Scientist: The target is FlbT, a flagellar biosynthesis repressor from Sphingomonadales, possibly just one domain of it. The site is a mostly helical surface, facing a 90-residue minibinder.

The target sequence is: MTLRISLRPGEKVIVNGAVLSAVGRTELAVESKAAILRGREIMSPAEADTPARLLYFHTMMAYIDAESSEAHQDRIIEALRNVSALLRTPEASVATMSFARNVAAMQYYRALGDCRQLMRLEDELLADAQPEQAA

The starting binder is: SREKVKKRLKLLFQLTLFRIKFFLYFNKGLGYEVKLKFLEGEIATFRKEASSIIESYGYSKDDPEFKELAESYVARLREGFEEVVEELAQ

Backbone model:
Amino acid sequence: MTLRISLRPGEKVIVNGAVLSAVGRTELAVESKAAILRGREIMSPAEADTPARLLYFHTMMAYIDAESSEAHQDRIIEALRNVSALLRTPEASVATMSFARNVAAMQYYRALGDCRQLMRLEDELLADAQPEQAA
Amino acid sequence: SREKVKKRLKLLFQLTLFRIKFFLYFNKGLGYEVKLKFLEGEIATFRKEASSIIESYGYSKDDPEFKELAESYVARLREGFEEVVEELAQ
Repeated sequence: MTLRISLRPGEKVIVNGAVLSAVGRTELAVESKAAILRGREIMSPAEADTPARLLYFHTMMAYIDAESSEAHQDRIIEALRNVSALLRTPEASVATMSFARNVAAMQYYRALGDCRQLMRLEDELLADAQPEQAA
Repeated sequence: SREKVKKRLKLLFQLTLFRIKFFLYFNKGLGYEVKLKFLEGEIATFRKEASSIIESYGYSKDDPEFKELAESYVARLREGFEEVVEELAQ
């Protein structure tokens, strides 16, 4: 399957761990299998400041950088435990179980989807805990 | 390398054990037979995925070292299951 990527100036894409930035308006066709993350799927280390975001970050790194994936796998296990201790609702439990299945099956990109759900639930939890400050 | 296979099998074990324990903690009210059926399903999946991992690195799924390792993990999955079941029964 051929994936097409359109980038505006300054937009980023990661291809097999290499970070690319569009200098001008660019369209690329991905003609073979590659680990690709685009735009808002890319999380910086500075953004990884909550349990669910740490889970996302290390899963992302295991996905895009095959050479360092082993080190991030240990961090994934740690982060997963922290997320599961924090988010204990049925909806979170489904995403947690799905995440563990997807990483076990080496489906890292699908696991990132589970992480986004966990991050949304985490944001809702934190907003509920501090409603005066969240406004 | 064989080391990479062993580490990937360890990850598979850790995530499978996580799923088993998490299921038990979130479903305390289910009967033992339902919990056991879940365990057996997870073990079947573990064996299938372990074979896939072994073969993806170019080794035989019947390699004695990897087969023995995978079955030792299965024993530990069963042990972890029983530990939580006993804990929750108190």

Colleague: All the structures and outcomes here are computed predictions, not measurements. Binder helix 1 lies along target residues including Q73, I77, M97 and A104, while helix 2 reaches target M97 and R101.

Scientist: The first step is L11→F, in helix 1. Does it cost us any binding?

Colleague: No, predicted binding improves greatly. Leucine touches target Q73 and I77, and phenylalanine keeps both while also reaching I76 and V103. The larger ring probably fills this mostly hydrophobic patch better. This becomes the running best.

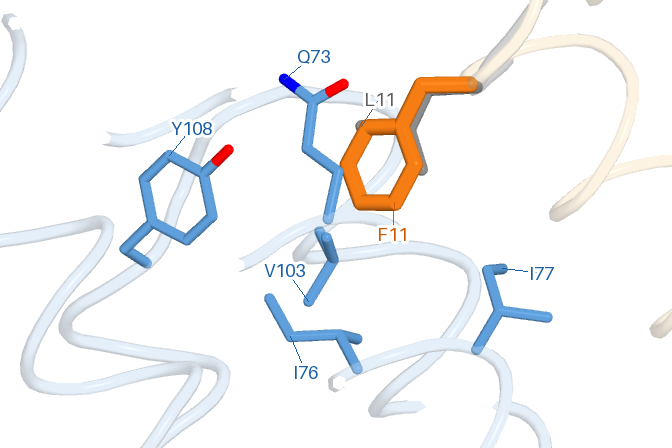
L11→F beside target Q73, I76, I77 and V103, with the old side chain gray, the new one orange and target residues blue. The close-ups each come from a single predicted structure, whose polar contacts are dashed; some don't hold up in repeat predictions, and the text doesn't count them.

Scientist: In the model, does E42→Q in helix 2 tighten or loosen the complex?

Colleague: It loosens the modelled complex sharply, so E42 stays. Glutamate forms a salt bridge with target R101, whereas neutral glutamine finds no lasting partner. Binder R19 also loses its hydrogen bond to the target's M97 backbone, and binder L15 its contact with A100, so the damage may extend beyond the charge pair.

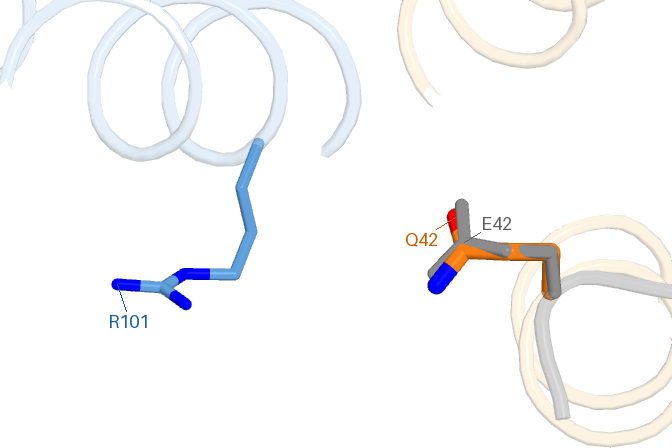
E42→Q with target R101.

Scientist: Is F11→H a gain or a loss?

Colleague: A large predicted loss. Histidine touches and hydrogen-bonds to target Q73 but gives up I76, I77 and V103. A polar ring apparently cannot replace that hydrophobic contact, so we keep F11.

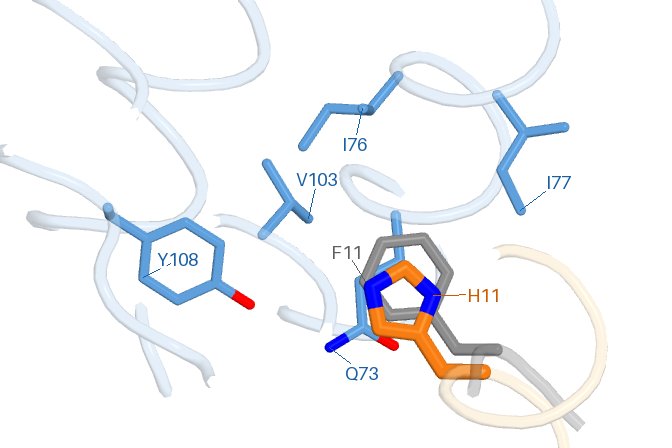
F11→H with target Q73, I76, I77 and V103.

Scientist: Does Q14→Y, in helix 1, cost anything?

Colleague: Yes, much of the predicted binding, so Q14 stays. Glutamine rests against target I77. The tyrosine variant cannot be placed reliably on the target, so crowding by the ring is only a guess.

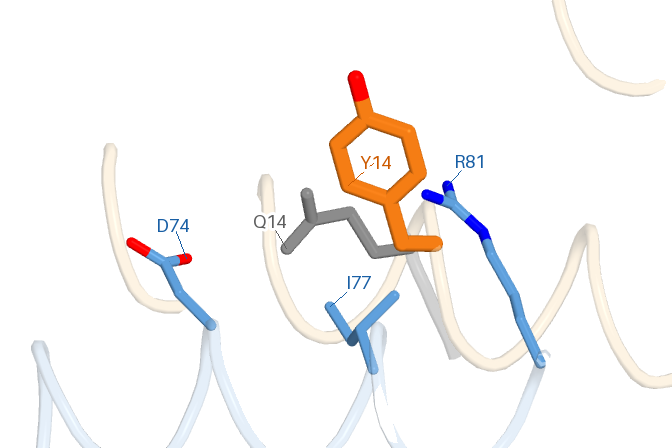
Q14→Y with target D74, I77 and R81.

Scientist: Does F11→Q tighten or loosen the modelled complex?

Colleague: It loosens it greatly in the model, and the mutation is dropped. No dependable bound arrangement emerges. A flexible, polar amide presumably suits target I76, I77 and V103 less well than phenylalanine does.

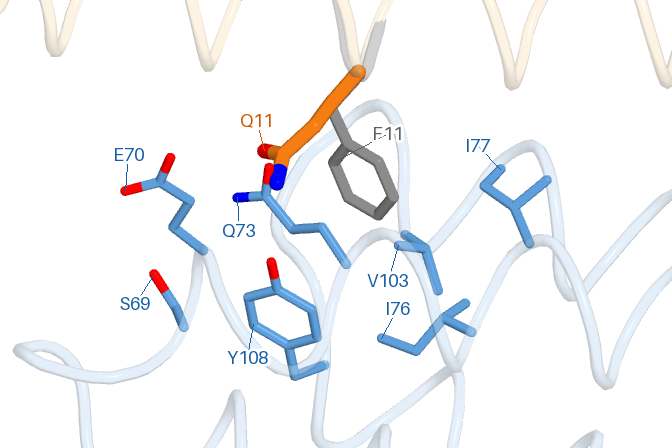
F11→Q laid onto the earlier design's pose, with target Q73, I76, I77 and V103.

Scientist: Would you call R19→Y, in helix 1, a gain or a loss?

Colleague: A heavy loss in computed binding. Arginine lies against target M97, A100 and R101, despite R101's like charge, and hydrogen-bonds to the M97 backbone. Tyrosine still meets M97 and hydrogen-bonds to R101, but loses A100 and the backbone bond. Binder F23 gains contact with M97 while F38 loses it, L15 leaves A100, and K7's salt bridge to target E70 breaks. Arginine may help seat the whole helix, and it stays.

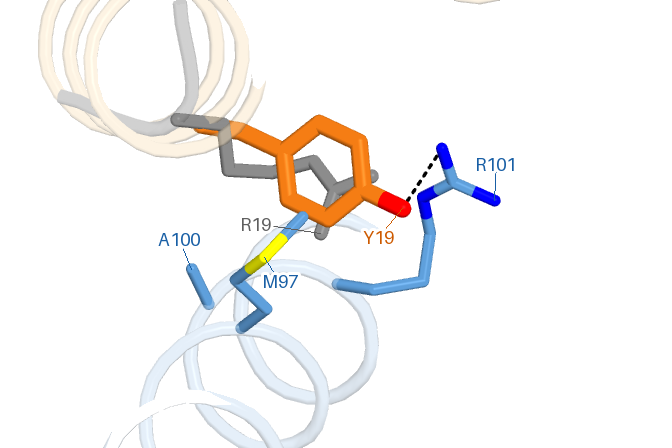
R19→Y with target M97, A100 and R101.

Scientist: Is there a cost to R8→E, early in helix 1?

Colleague: Yes, predicted binding falls steeply, so R8 is retained. Arginine contacts target M106, while the glutamate variant's placement is uncertain. Negative charge may be unwelcome here, though the contacts don't show why.

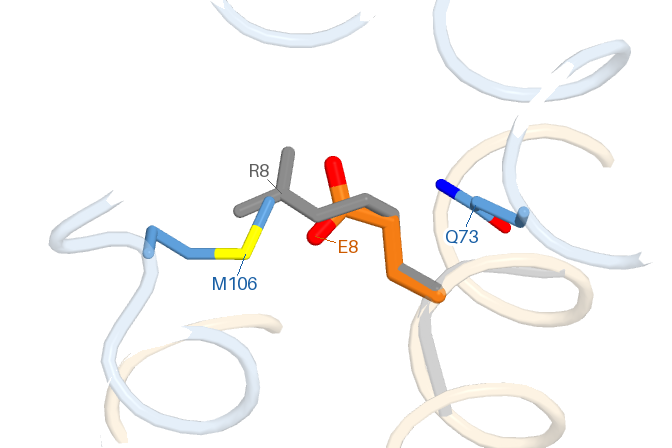
R8→E laid onto the earlier design's pose, with target Q73 and M106.

Scientist: Is the complex tighter or looser with L15→R?

Colleague: Far looser, by prediction. Leucine, midway along helix 1, nestles among target I77, A100, V103 and A104, all nonpolar. The variant has no trustworthy bound structure, but burying a long, charged side chain there would probably be costly. We keep L15.

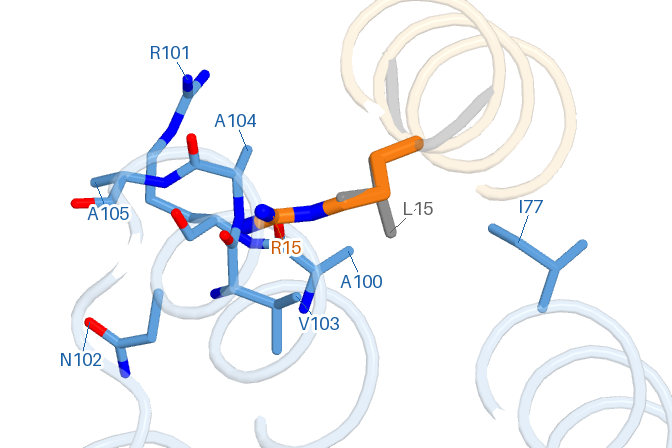
L15→R laid onto the earlier design's pose, with target I77, A100, V103 and A104.

Scientist: And F26→Y, late in helix 1: gain or loss?

Colleague: Seemingly neither, as predicted binding is about level. Phenylalanine touches target T89, P90 and S93, and tyrosine keeps only S93. Binder R19 gains a hydrogen bond to the target's A100 backbone, while K7's salt bridge and the contacts of binder R8 with M106 and L15 with A100 disappear. The running best is unchanged.

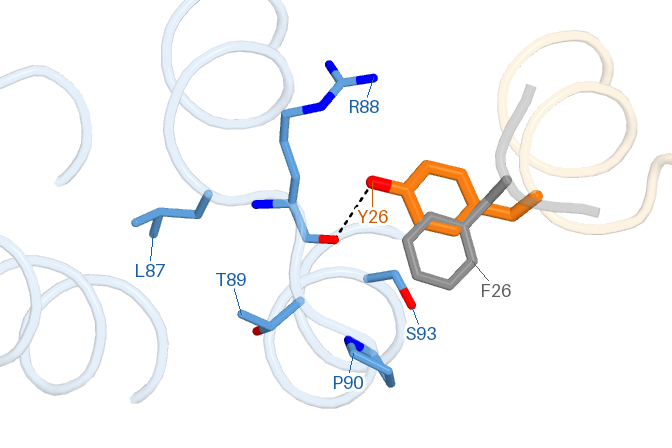
F26→Y with target T89, P90 and S93.

Scientist: Does E49→N, in helix 2, cost us binding?

Colleague: No, it gains predicted binding and joins F11 in the running best. Both side chains only graze target A104 and A105. Binder R8 loses its packing with M106, F18 with A100, and E42 its salt bridge to R101, so the contacts don't explain the gain. That bridge appears dispensable in this background.

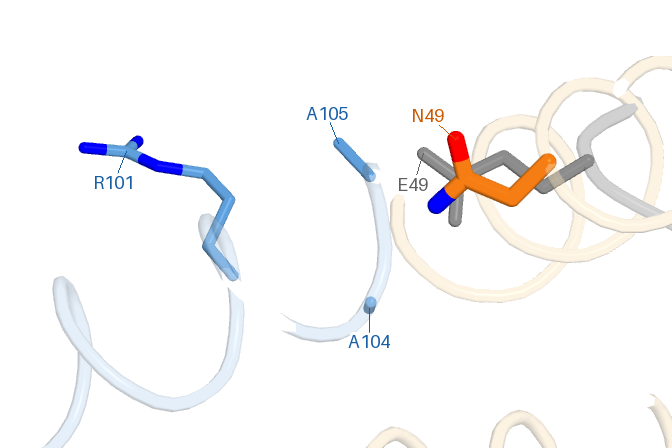
E49→N with target R101, A104 and A105.

Scientist: Does F38→H, also in helix 2, tighten or loosen things?

Colleague: It loosens the modelled complex, so F38 stays. Phenylalanine sits against target M97, which histidine hardly reaches. Methionine's greasy side chain probably prefers the larger, less polar ring.

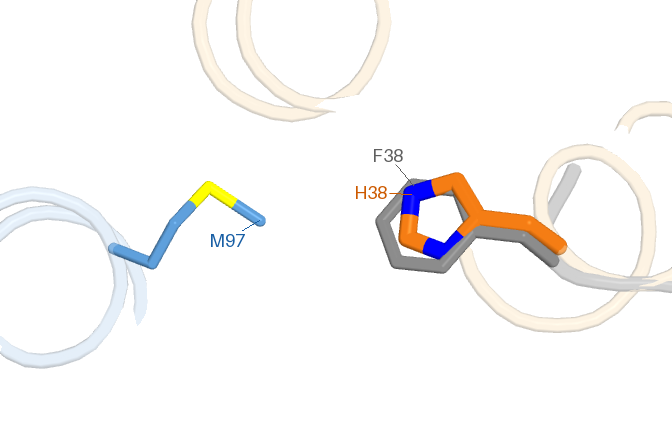
F38→H with target M97.

Scientist: Is the mutation F26→Q a gain or a loss?

Colleague: A wash in the predictions. The ring's contacts with target T89, P90 and S93 give way to a hydrogen bond with S93, and binder N49 settles against target A105. This edge of the site seems to accept either chemistry. F26 remains.

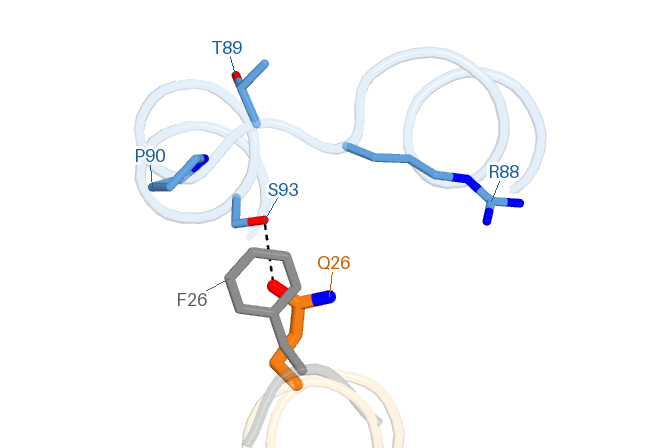
F26→Q with target T89, P90 and S93.

Scientist: Do we pay anything for L12→M, in helix 1?

Colleague: No, predicted binding holds. Leucine leans on target A104 and methionine merely brushes it, suggesting that this contact matters little. The running best keeps L12.

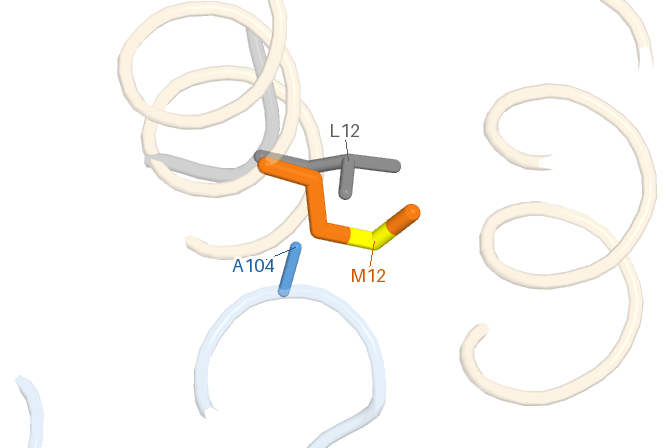
L12→M with target A104.

Scientist: In the model, does R8→Y tighten or loosen the complex?

Colleague: Neither, as computed binding is about the same. In the running best, arginine only skims target Q73, M106 and Y108. Tyrosine hydrogen-bonds to Y108, and binder N49 to the target's A104 backbone, without a clear benefit. Positive charge seems unnecessary here, though R8 stays.

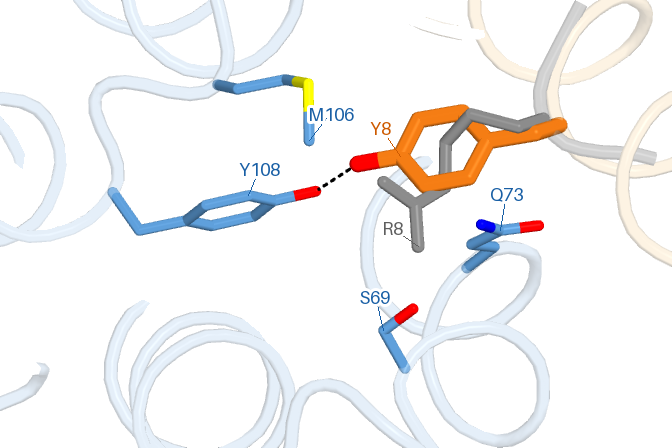
R8→Y with target Q73, M106 and Y108.

Scientist: Does the F11→T step gain or lose binding?

Colleague: It is predicted to lose a great deal, and is set aside. Threonine touches and hydrogen-bonds to target Q73 but misses I76, I77 and V103, probably being too small and polar. A new salt bridge from binder K7 to target D74 and binder F18's renewed contact with A100 don't compensate.

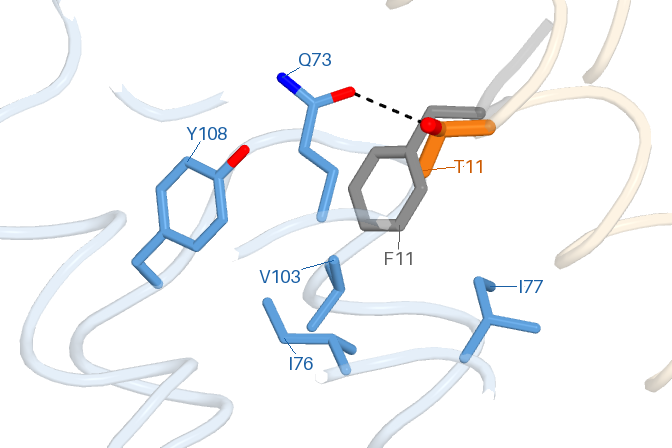
F11→T with target Q73, I76, I77 and V103.

Scientist: Does F11→N cost us anything?

Colleague: Yes, expected binding drops far below the running best. The model cannot position this variant with confidence. A short polar amide likely cannot cover target I76, I77 and V103 as the ring does, so F11 stays.

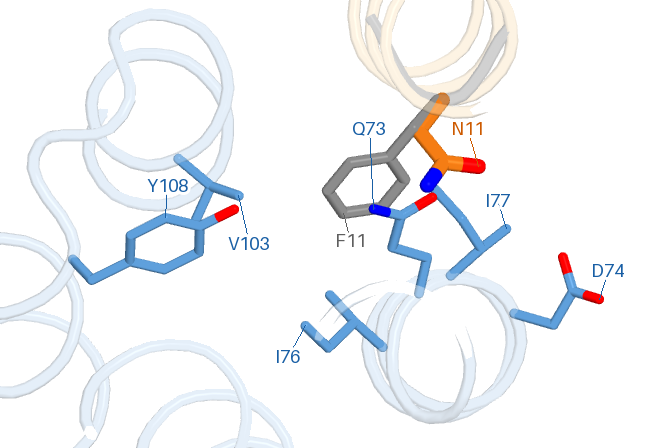
F11→N laid onto the earlier design's pose, with target Q73, I76, I77 and V103.

Scientist: Which design ranks best overall?

Colleague: The one carrying L11→F and E49→N. Its predicted binding is far better than the start's, and its interface is confidently modelled.

Its sequence is: SREKVKKRLKFLFQLTLFRIKFFLYFNKGLGYEVKLKFLEGEIATFRKNASSIIESYGYSKDDPEFKELAESYVARLREGFEEVVEELAQ

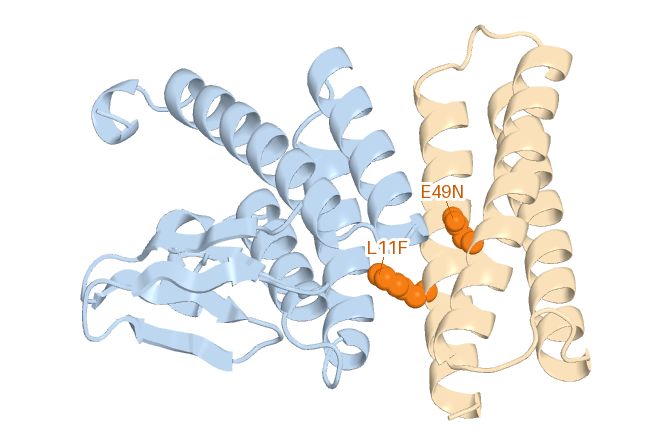
The whole final complex, target pale blue and binder pale orange, with the L11→F and E49→N side chains as orange spheres.

Scientist: So what does this target want from a binder?

Colleague: The predictions favor a hydrophobic face on helix 1. Binder position 11 does best with a large nonpolar ring reaching target I76, I77 and V103, and position 15 with leucine among I77, A100, V103 and A104. Binder F18 and F22 extend that face over target S84 and T96, though no mutation tests them.

Around target M97 and R101, the predictions favor binder R19 with its backbone hydrogen bond, phenylalanine at 38, and glutamate over glutamine at 42, although the best design lacks that salt bridge. Asparagine beats glutamate at 49 for unclear reasons. Binder positions 12 and 26 tolerate the mutations tried, and 8 accepts tyrosine.

They argue against polar residues at 11, arginine at 15, glutamate at 8, tyrosine at 14 or 19, and histidine at 38. At position 11 especially, a new hydrogen bond is not predicted to repay lost hydrophobic contact.